# Reshaping a nanobody's interface with a polyketide cyclase

The target is a polyketide cyclase from Floricoccus, or possibly one domain of it. The site combines a largely hydrophobic helical surface with neighboring loops that carry charged and aromatic side chains.

Target sequence: MEKLFENKTVISADIDEVKNILASSNISQWAYDISGSTECGDDLLELKRPKKTFNGREILNITDGGNEVFYDIKGDKLDYKIKFELTSIGNSTLINEIFYVESRKSFMIILKIMKPIIKKEFMKNLNTLAYILDT

Starting nanobody (VHH): QVQLVESGGGLVQAGGSLRLSCAASGFTSSLRIMWWYRQAPGKEREWVAAIYSGDGRTWYADSVKGRFTISRDNAKNTVYLQMNSLKPEDTAVYYCNVNELYRAFEFNTYWGQGTQVTVSA

The two are predicted to dock like this:
């Protein structure tokens, strides 16, 4: 797996609140380009998107590792992982979102060109998460 | 409607040169990756070179580095492949291919009809 990008943000919420929403199966609550999820066995979720992508059917596994949450996504063209590192800072939480990808060389060329677009869309999701948790 | 028209293929002796052209039209996005692929008889299609429309970055397969050069003419919406020091193993049908980029995980793919390149010993 190769790191494609990192995003960082601070959320005005307790670390356990942040971890609970990230580890929940309700990804569409804060990820605007996910319209839903459906259980497909053994702690696996099939992601639904409002619009088709090149990755077709995407299967998500969520792992809770203390102050880290891991998303492992397997799709038709691309497998990727998202690592959320959480750090308590007073009454707030620092999130470091790290996006990892593995694919053949020709597809990696496409992804590296698309990196600014992908990074920005994932940052938009983090901003939504921050908004939901800000009280 | 998207159209890709290749030209410039032919027969050439080993050590010779050819220049392929791909005239491209009908795209709605300025963010495009333009590729040359090739397919030899009995083999899978493989990428050879790529160029990004946004900043002109280029990529090459290891088998052609130093021998092939991809370039573009934005005024004509045309991509070129300059093939030098040709070898018999470069014999293939060469295809123009375009990925039209939109948003994360979304792009369209288009193929040309191909042009034959034959390199004699």
């Amino acid at each position: 797996m190769e790191k494609l990008f990192e995003n960082k943000t601070v959320i005005s919420a307790d670390i356990d609140e942040v971890k609970n929403i990230l580890a929940s199966s309700n990804i569409s609550q804060w990820a605007y380009d996910i319209s839903g999820s459906t259980e497909c066995g053994d702690d696996l979720l099939e992601l639904k998107r409002p619009k088709k992508t090149f990755n077709g059917r995407e299967i998500l596994n969520i792992t809770d590792g203390g102050n880290e949450v891991f998303y492992d996504i397997k799709g038709d063209k691309l497998d990727y992982k998202i690592k959320f590192e959480l750090t308590s800072i007073g009454n707030s939480t620092l999130i470091n979102e790290i996006f990892y990808v593995e694919s053949r060389k020709s597809f990696m060329i496409i992804l590296k060109i698309m990196k600014p677009i992908i990074k920005k869309e994932f940052m938009k999701n983090l901003n939504t998460l921050a908004y939901i948790l800000d009280t | 409607q998207v159209q890709l028209v290749e030209s410039g293929g032919g027969l050439v002796q080993a050590g010779g040169s050819l220049r392929l052209s791909c005239a491209a039209s009908g795209f709605t996005s300025s963010l495009r990756i333009m590729w040359w692929y090739r397919q030899a008889p009995g083999k899978e299609r493989e990428w050879v070179a790529a160029i990004y429309s946004g900043d002109g970055r280029t990529w090459y397969a290891d088998s052609v580095k130093g021998r092939f050069t991809i370039s573009r003419d934005n005024a004509k919406n045309t991509v070129y492949l300059q093939m030098n020091s040709l070898k018999p193993e470069d014999t293939a049908v060469y295809y123009c291919n375009v990925n039209e980029l939109y948003r994360a995980f979304e792009f369209n793919t288009y193929w040309g009809q191909g042009t034959q390149v034959t390199v004699s010993a």

Residues are numbered sequentially along each chain, not by an antibody scheme. Nothing here is measured: all structures and effects on binding are a model's predictions.

At the start, the binder's CDR1, CDR2 and framework W47 meet the target helix around I109, I110 and I113, while CDR3 reaches toward the loops. Each trial is compared with the parent sequence, meaning the best design so far.

## Trial 1: R103E and E106R

Two swaps exchange charges within CDR3. In the parent sequence, R103 forms a salt bridge with target E121, and E106 forms one with target K51. The variant is predicted to bind far more tightly and becomes the parent sequence.

E103 takes over the bridge to K51. R106 pairs with target D33, hydrogen bonds to the backbone of K51 and K52, and lies against K51 and T53. This fuller grip on the loops probably outweighs having arginine near the positive K51, though neither swap can be credited alone.

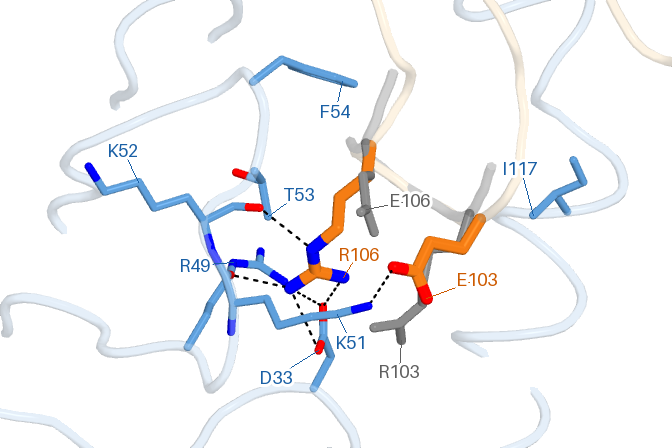
R103E and E106R, with old side chains in gray, new ones in orange, and target residues including D33, K51 and K52 in blue. Throughout, dashed lines are the polar contacts of just the one model drawn; the text goes by what most predictions agree on, which may be fewer bonds.

## Trial 2: R106I and F107Y

Binder R106 holds target D33 and the loop backbone, while binder F107 touches target F54, I110 and the target's own F107. With both swaps, predicted binding is much weaker.

Y107 keeps the same partners, but I106 retains only nonpolar contact with target K51 and T53. The lost salt bridge and hydrogen bonds are a likely cause, although the added tyrosine hydroxyl may contribute.

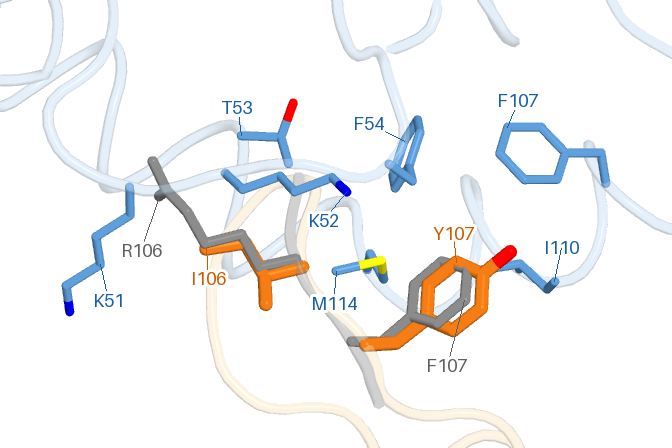
R106I and F107Y beside target K51, T53, F54, F107 and I110.

## Trial 3: I33Y

In CDR1, I33 rests against target I110 and I113. Tyrosine here ranks far lower than the parent sequence.

The variant cannot be placed reliably, so its contacts are unknown. A large ring with a polar tip may not fit where a compact aliphatic group meets the helix.

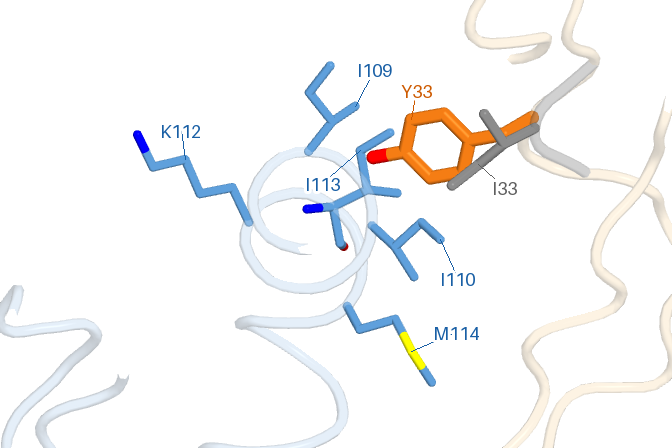
I33Y, laid onto the parent's pose, near target I110 and I113.

## Trial 4: I33L and R106H

This trial changes both I33, which touches target I110 and I113, and R106, the partner of target D33. The pair is predicted to impair binding severely.

L33 contacts target I109 and I110 but not I113. H106 stays against target K51 and T53 and bonds to the K52 backbone, but loses the D33 bridge and the K51 hydrogen bond. Shorter and mostly neutral, histidine is probably a poor substitute for arginine, though leucine may share the blame.

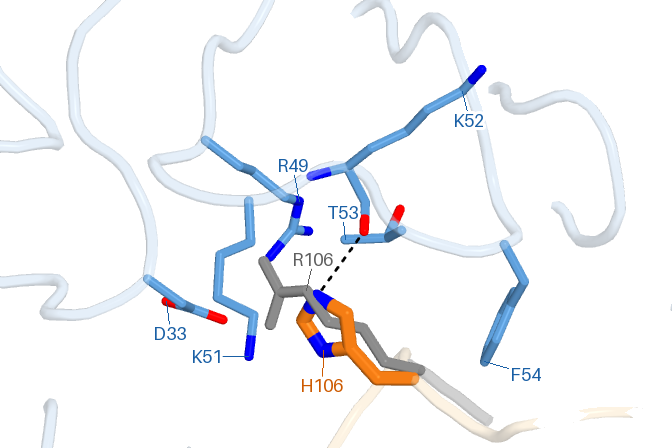
R106H among target D33, K51, K52 and T53.

## Trial 5: L101E

L101 in CDR3 sits against target I113 and M114. The glutamate variant is far inferior by the score.

No dependable model of the complex emerges. Burying a carboxylate against these nonpolar residues would strip away its water without supplying a partner, which plausibly explains the loss.

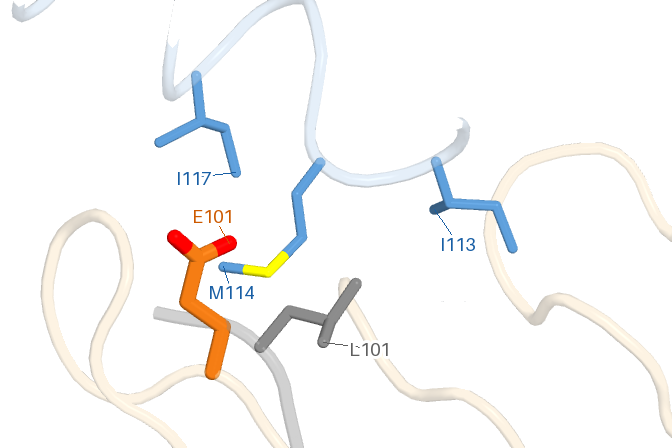
L101E, superimposed on the parent's pose, with target I113, M114 and I117.

## Trial 6: R106Y and F107T

Binder R106 bridges to target D33, and the adjacent F107 leans on target F54, F107 and I110. Carrying both swaps, the nanobody is predicted to bind much more weakly.

Y106 hydrogen bonds to target D33 and the K51 backbone and lies along the loop, while T107 touches only target M114. Binder F105 adds a contact with target R49. Neutral hydrogen bonds may not replace a charge pair, but the effect of a polar threonine cannot be separated out.

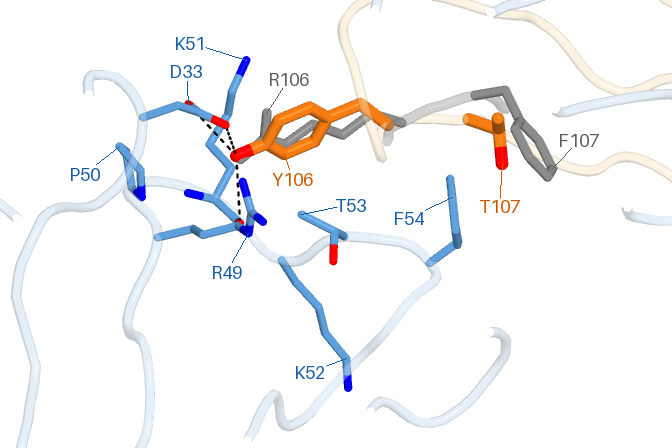
R106Y and F107T with target D33, K51, K52, T53 and F54.

## Trial 7: Y52R

Y52 in CDR2 lies against target I113. Swapping it for arginine makes predicted binding far weaker.

The resulting pose is too uncertain to interpret. A long, positive side chain may be unwelcome here, perhaps because binder R57 lies in the same loop.

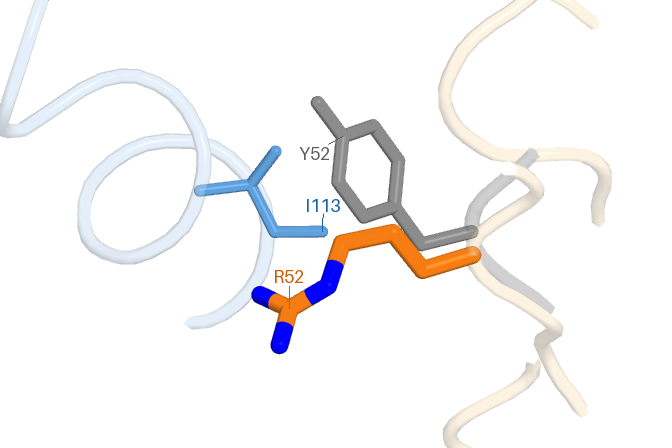
Y52R, overlaid on the parent's pose, beside target I113.

## Trial 8: W35Q

The binder's W35, in CDR1, covers target S106, I109 and I110. The glutamine variant ranks much lower.

Q35 only grazes S106 and I110, and the bridge from binder R106 to target D33 also disappears. The broad indole ring probably seats the nanobody on the helix in a way that a smaller, polar group cannot.

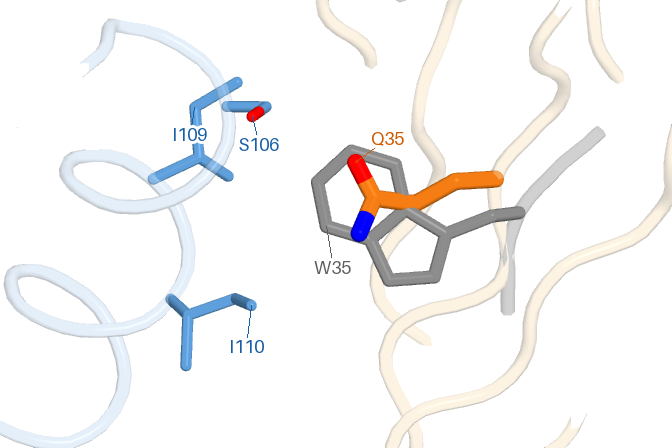
W35Q facing target S106, I109 and I110.

## Trial 9: W59E

W59 in CDR2 spans target I109 and I113. Glutamate in its place is predicted to impair binding.

E59 still reaches I109 but loses I113. The likely cost is reduced nonpolar coverage of the helix.

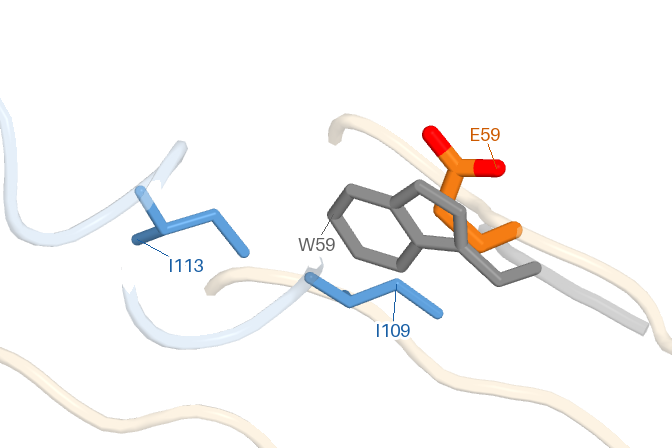
W59E next to target I109 and I113.

## Trial 10: Y52D

Binder Y52, which contacts target I113, now becomes aspartate. The variant is superior by the score, and the swap joins the parent sequence.

D52 still touches I113 and forms no salt bridge with the target. Elsewhere, binder L31 gains contact with target I117, and binder F107 with target M114. A shorter side chain may let the nanobody settle more closely, although a role for the negative charge remains possible.

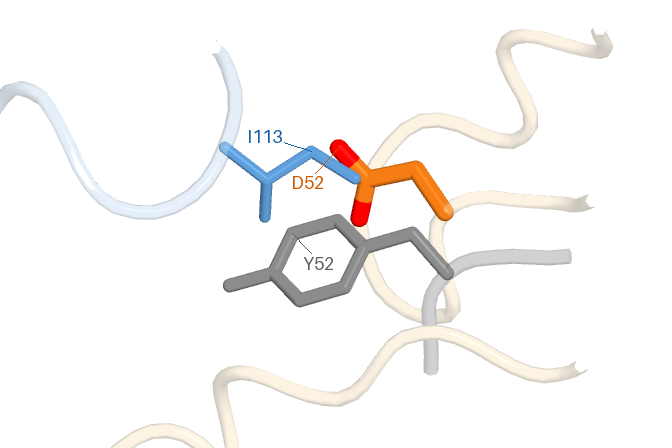
Y52D alongside target I113.

## Trial 11: W35M and L101W

Binder W35 lies over target S106, I109 and I110, and binder L101 meets target I113 and M114. Together, the swaps leave predicted binding much weaker.

The model finds no trustworthy arrangement for the complex. Methionine could leave a gap and the new tryptophan could crowd the helix, but neither idea is tested alone.

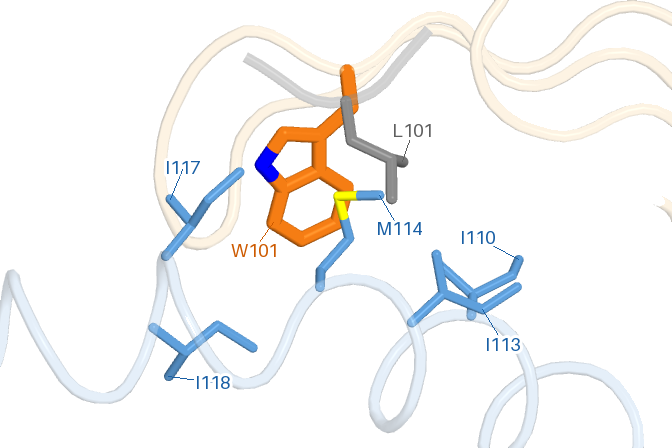
L101W with target I110, I113, M114, I117 and I118.

## Trial 12: Y102F

Y102 in CDR3 makes only glancing contact with target I117, and this swap removes just its hydroxyl. The variant ranks far lower.

F102 remains marginal, but binder R106 loses its bridge to target D33 and its hydrogen bond and packing with K51. New contacts from binder A104 to target E121, and from F105 to target R49 and L78, do not compensate. The contacts at 102 do not explain the result; the hydroxyl may help maintain the shape of CDR3.

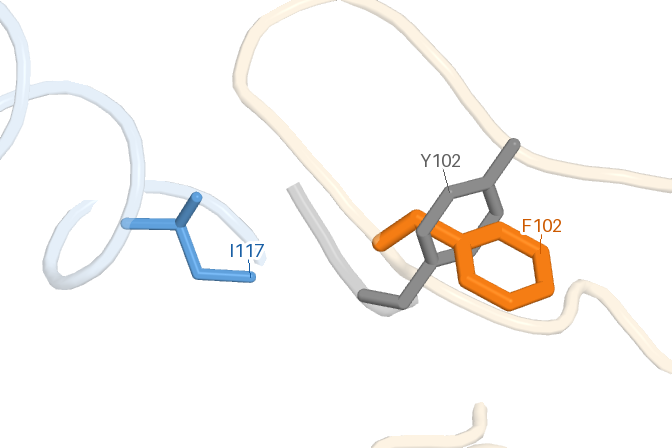
Y102F near target I117.

## Trial 13: W35L and W59M

Both binder tryptophans face the helix, W35 at target S106, I109 and I110, and W59 at I109 and I113. The double swap is predicted to bind far more weakly.

L35 merely brushes I109 and I110, M59 keeps only I113, and the nanobody shifts. Binder I33 trades target I110 for M114 and binder R57 meets I113, while binder L31 and W47 lose target I117 and K105, respectively. Hydrophobicity alone seems insufficient, and ring size probably matters at one or both positions.

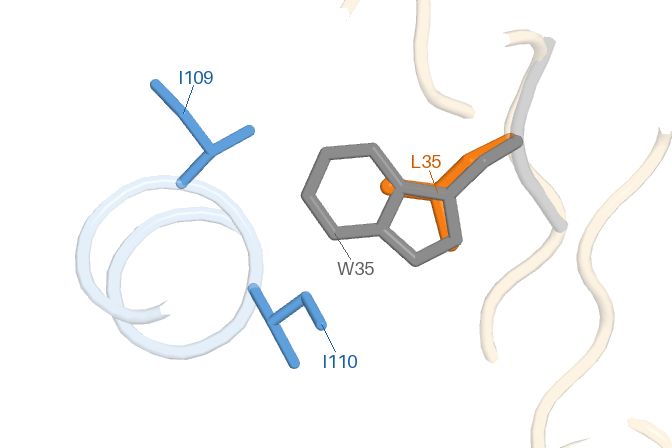
W35L by target I109 and I110, with the old binder laid onto the new pose.

## Trial 14: E103D

Binder E103 forms a salt bridge with target K51. Aspartate, with the same charge but one methylene fewer, is inferior by the score.

D103 loses the bridge and sits near the negative target E121. Binder F105 also exchanges target F99 and I118 for R49 and Y80. The acid apparently needs glutamate's length to reach its partner.

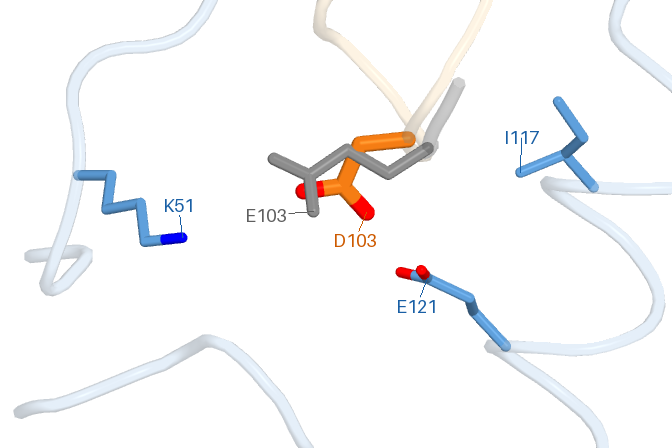
E103D with target K51, I117 and E121.

## Trial 15: W59L and E103I

In the parent sequence, W59 covers target I109 and I113, and E103 pairs with target K51. These swaps are predicted to impair binding greatly.

The variant has no well-defined placement. Losing both an aromatic surface and a charge partner is a plausible reason, consistent with the single swaps at these positions.

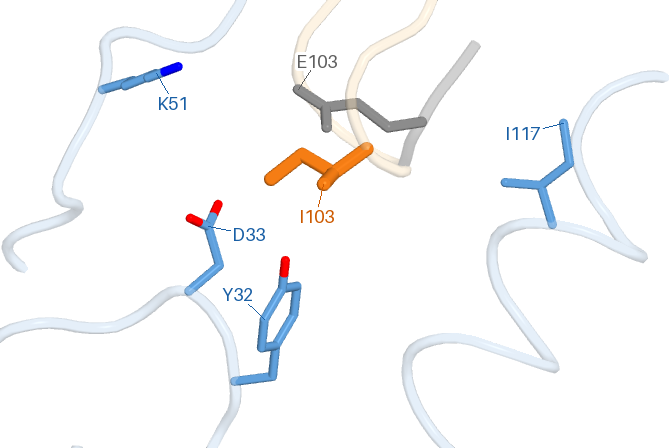
E103I near target Y32, D33, K51 and I117.

## Trial 16: F107V

Binder F107 contacts target F54, F107, I110 and M114. With valine there, predicted binding is stronger, so the swap is carried forward.

V107 touches only target F54, while binder F105 gains target L111. A smaller neighbor may let F105 seat better, so fewer contacts at one position need not mean a poorer interface. The result also suggests that losing the ring is not in itself the problem in trial 6.

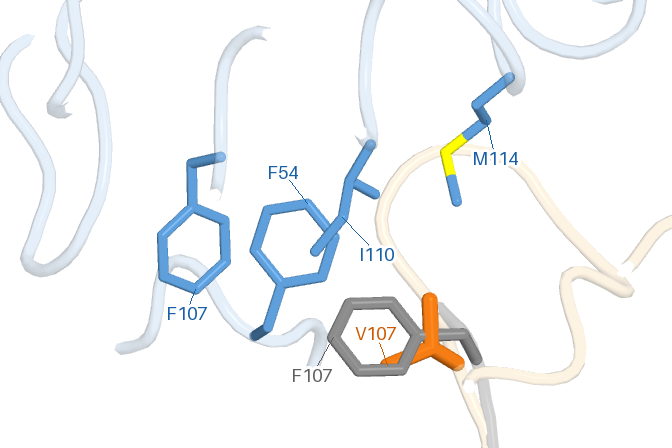
Binder F107V among target F54, F107, I110 and M114.

## Trial 17: R106E

R106 pairs with target D33 and bonds to the backbone of K51 and K52. Restoring the starting glutamate gives a variant that ranks far lower.

E106 only skims target K51, K52 and M114. Binder E103 loses its K51 bridge and lies near target E121, while binder F105 trades target L111 and F122 for R49 and Y80. This single swap isolates the value of arginine, which probably anchors the surrounding CDR3 residues too.

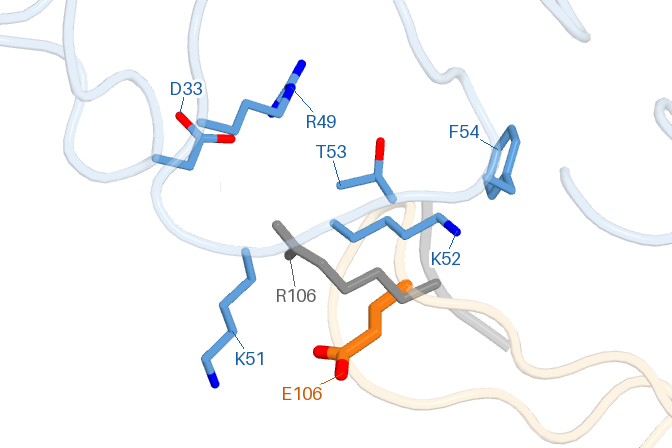
R106E beside target D33, R49, K51 and K52.

## The resulting design

The best design comes from trial 16 and carries Y52D, R103E, E106R and F107V. It is predicted to bind far more tightly than the starting nanobody, and its interface is modelled with confidence.

Final sequence: QVQLVESGGGLVQAGGSLRLSCAASGFTSSLRIMWWYRQAPGKEREWVAAIDSGDGRTWYADSVKGRFTISRDNAKNTVYLQMNSLKPEDTAVYYCNVNELYEAFRVNTYWGQGTQVTVSA

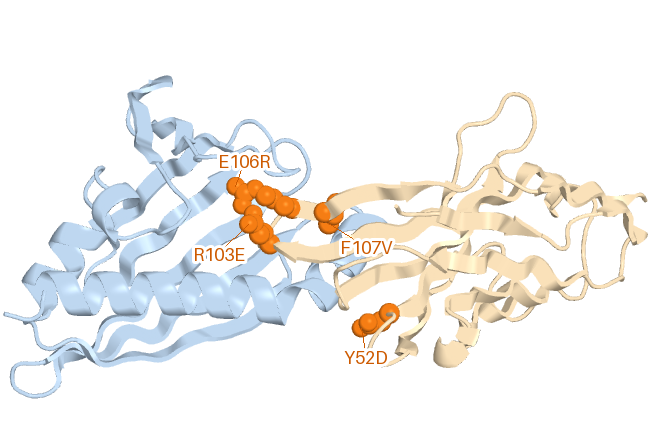
The whole final complex, with the target in pale blue, the binder in pale orange, and side chains that differ from the start as orange spheres.

## What this target wants from a binder

Along the target helix, the predictions favor nonpolar coverage of I109, I110, I113 and M114, supplied by binder tryptophans at 35 and 59 and the aliphatic I33 and L101. At binder position 52, a small aspartate is preferred to tyrosine or arginine.

At the loops, they favor charges with enough reach: glutamate at 103 for target K51, and arginine at 106 for target D33 and the nearby backbone. Binder F105 sits among target F54, F99, L111, I118 and F122 and shares a backbone hydrogen bond with F54; it looks central, although no swap tests it. Beside it, a compact valine suits binder position 107.

The predictions argue against replacing R106, shortening E103, shrinking the tryptophans at 35 and 59, or giving the binder a bulky ring at 33 or an acid at 101. They also favor keeping binder Y102, which matters despite hardly meeting the target.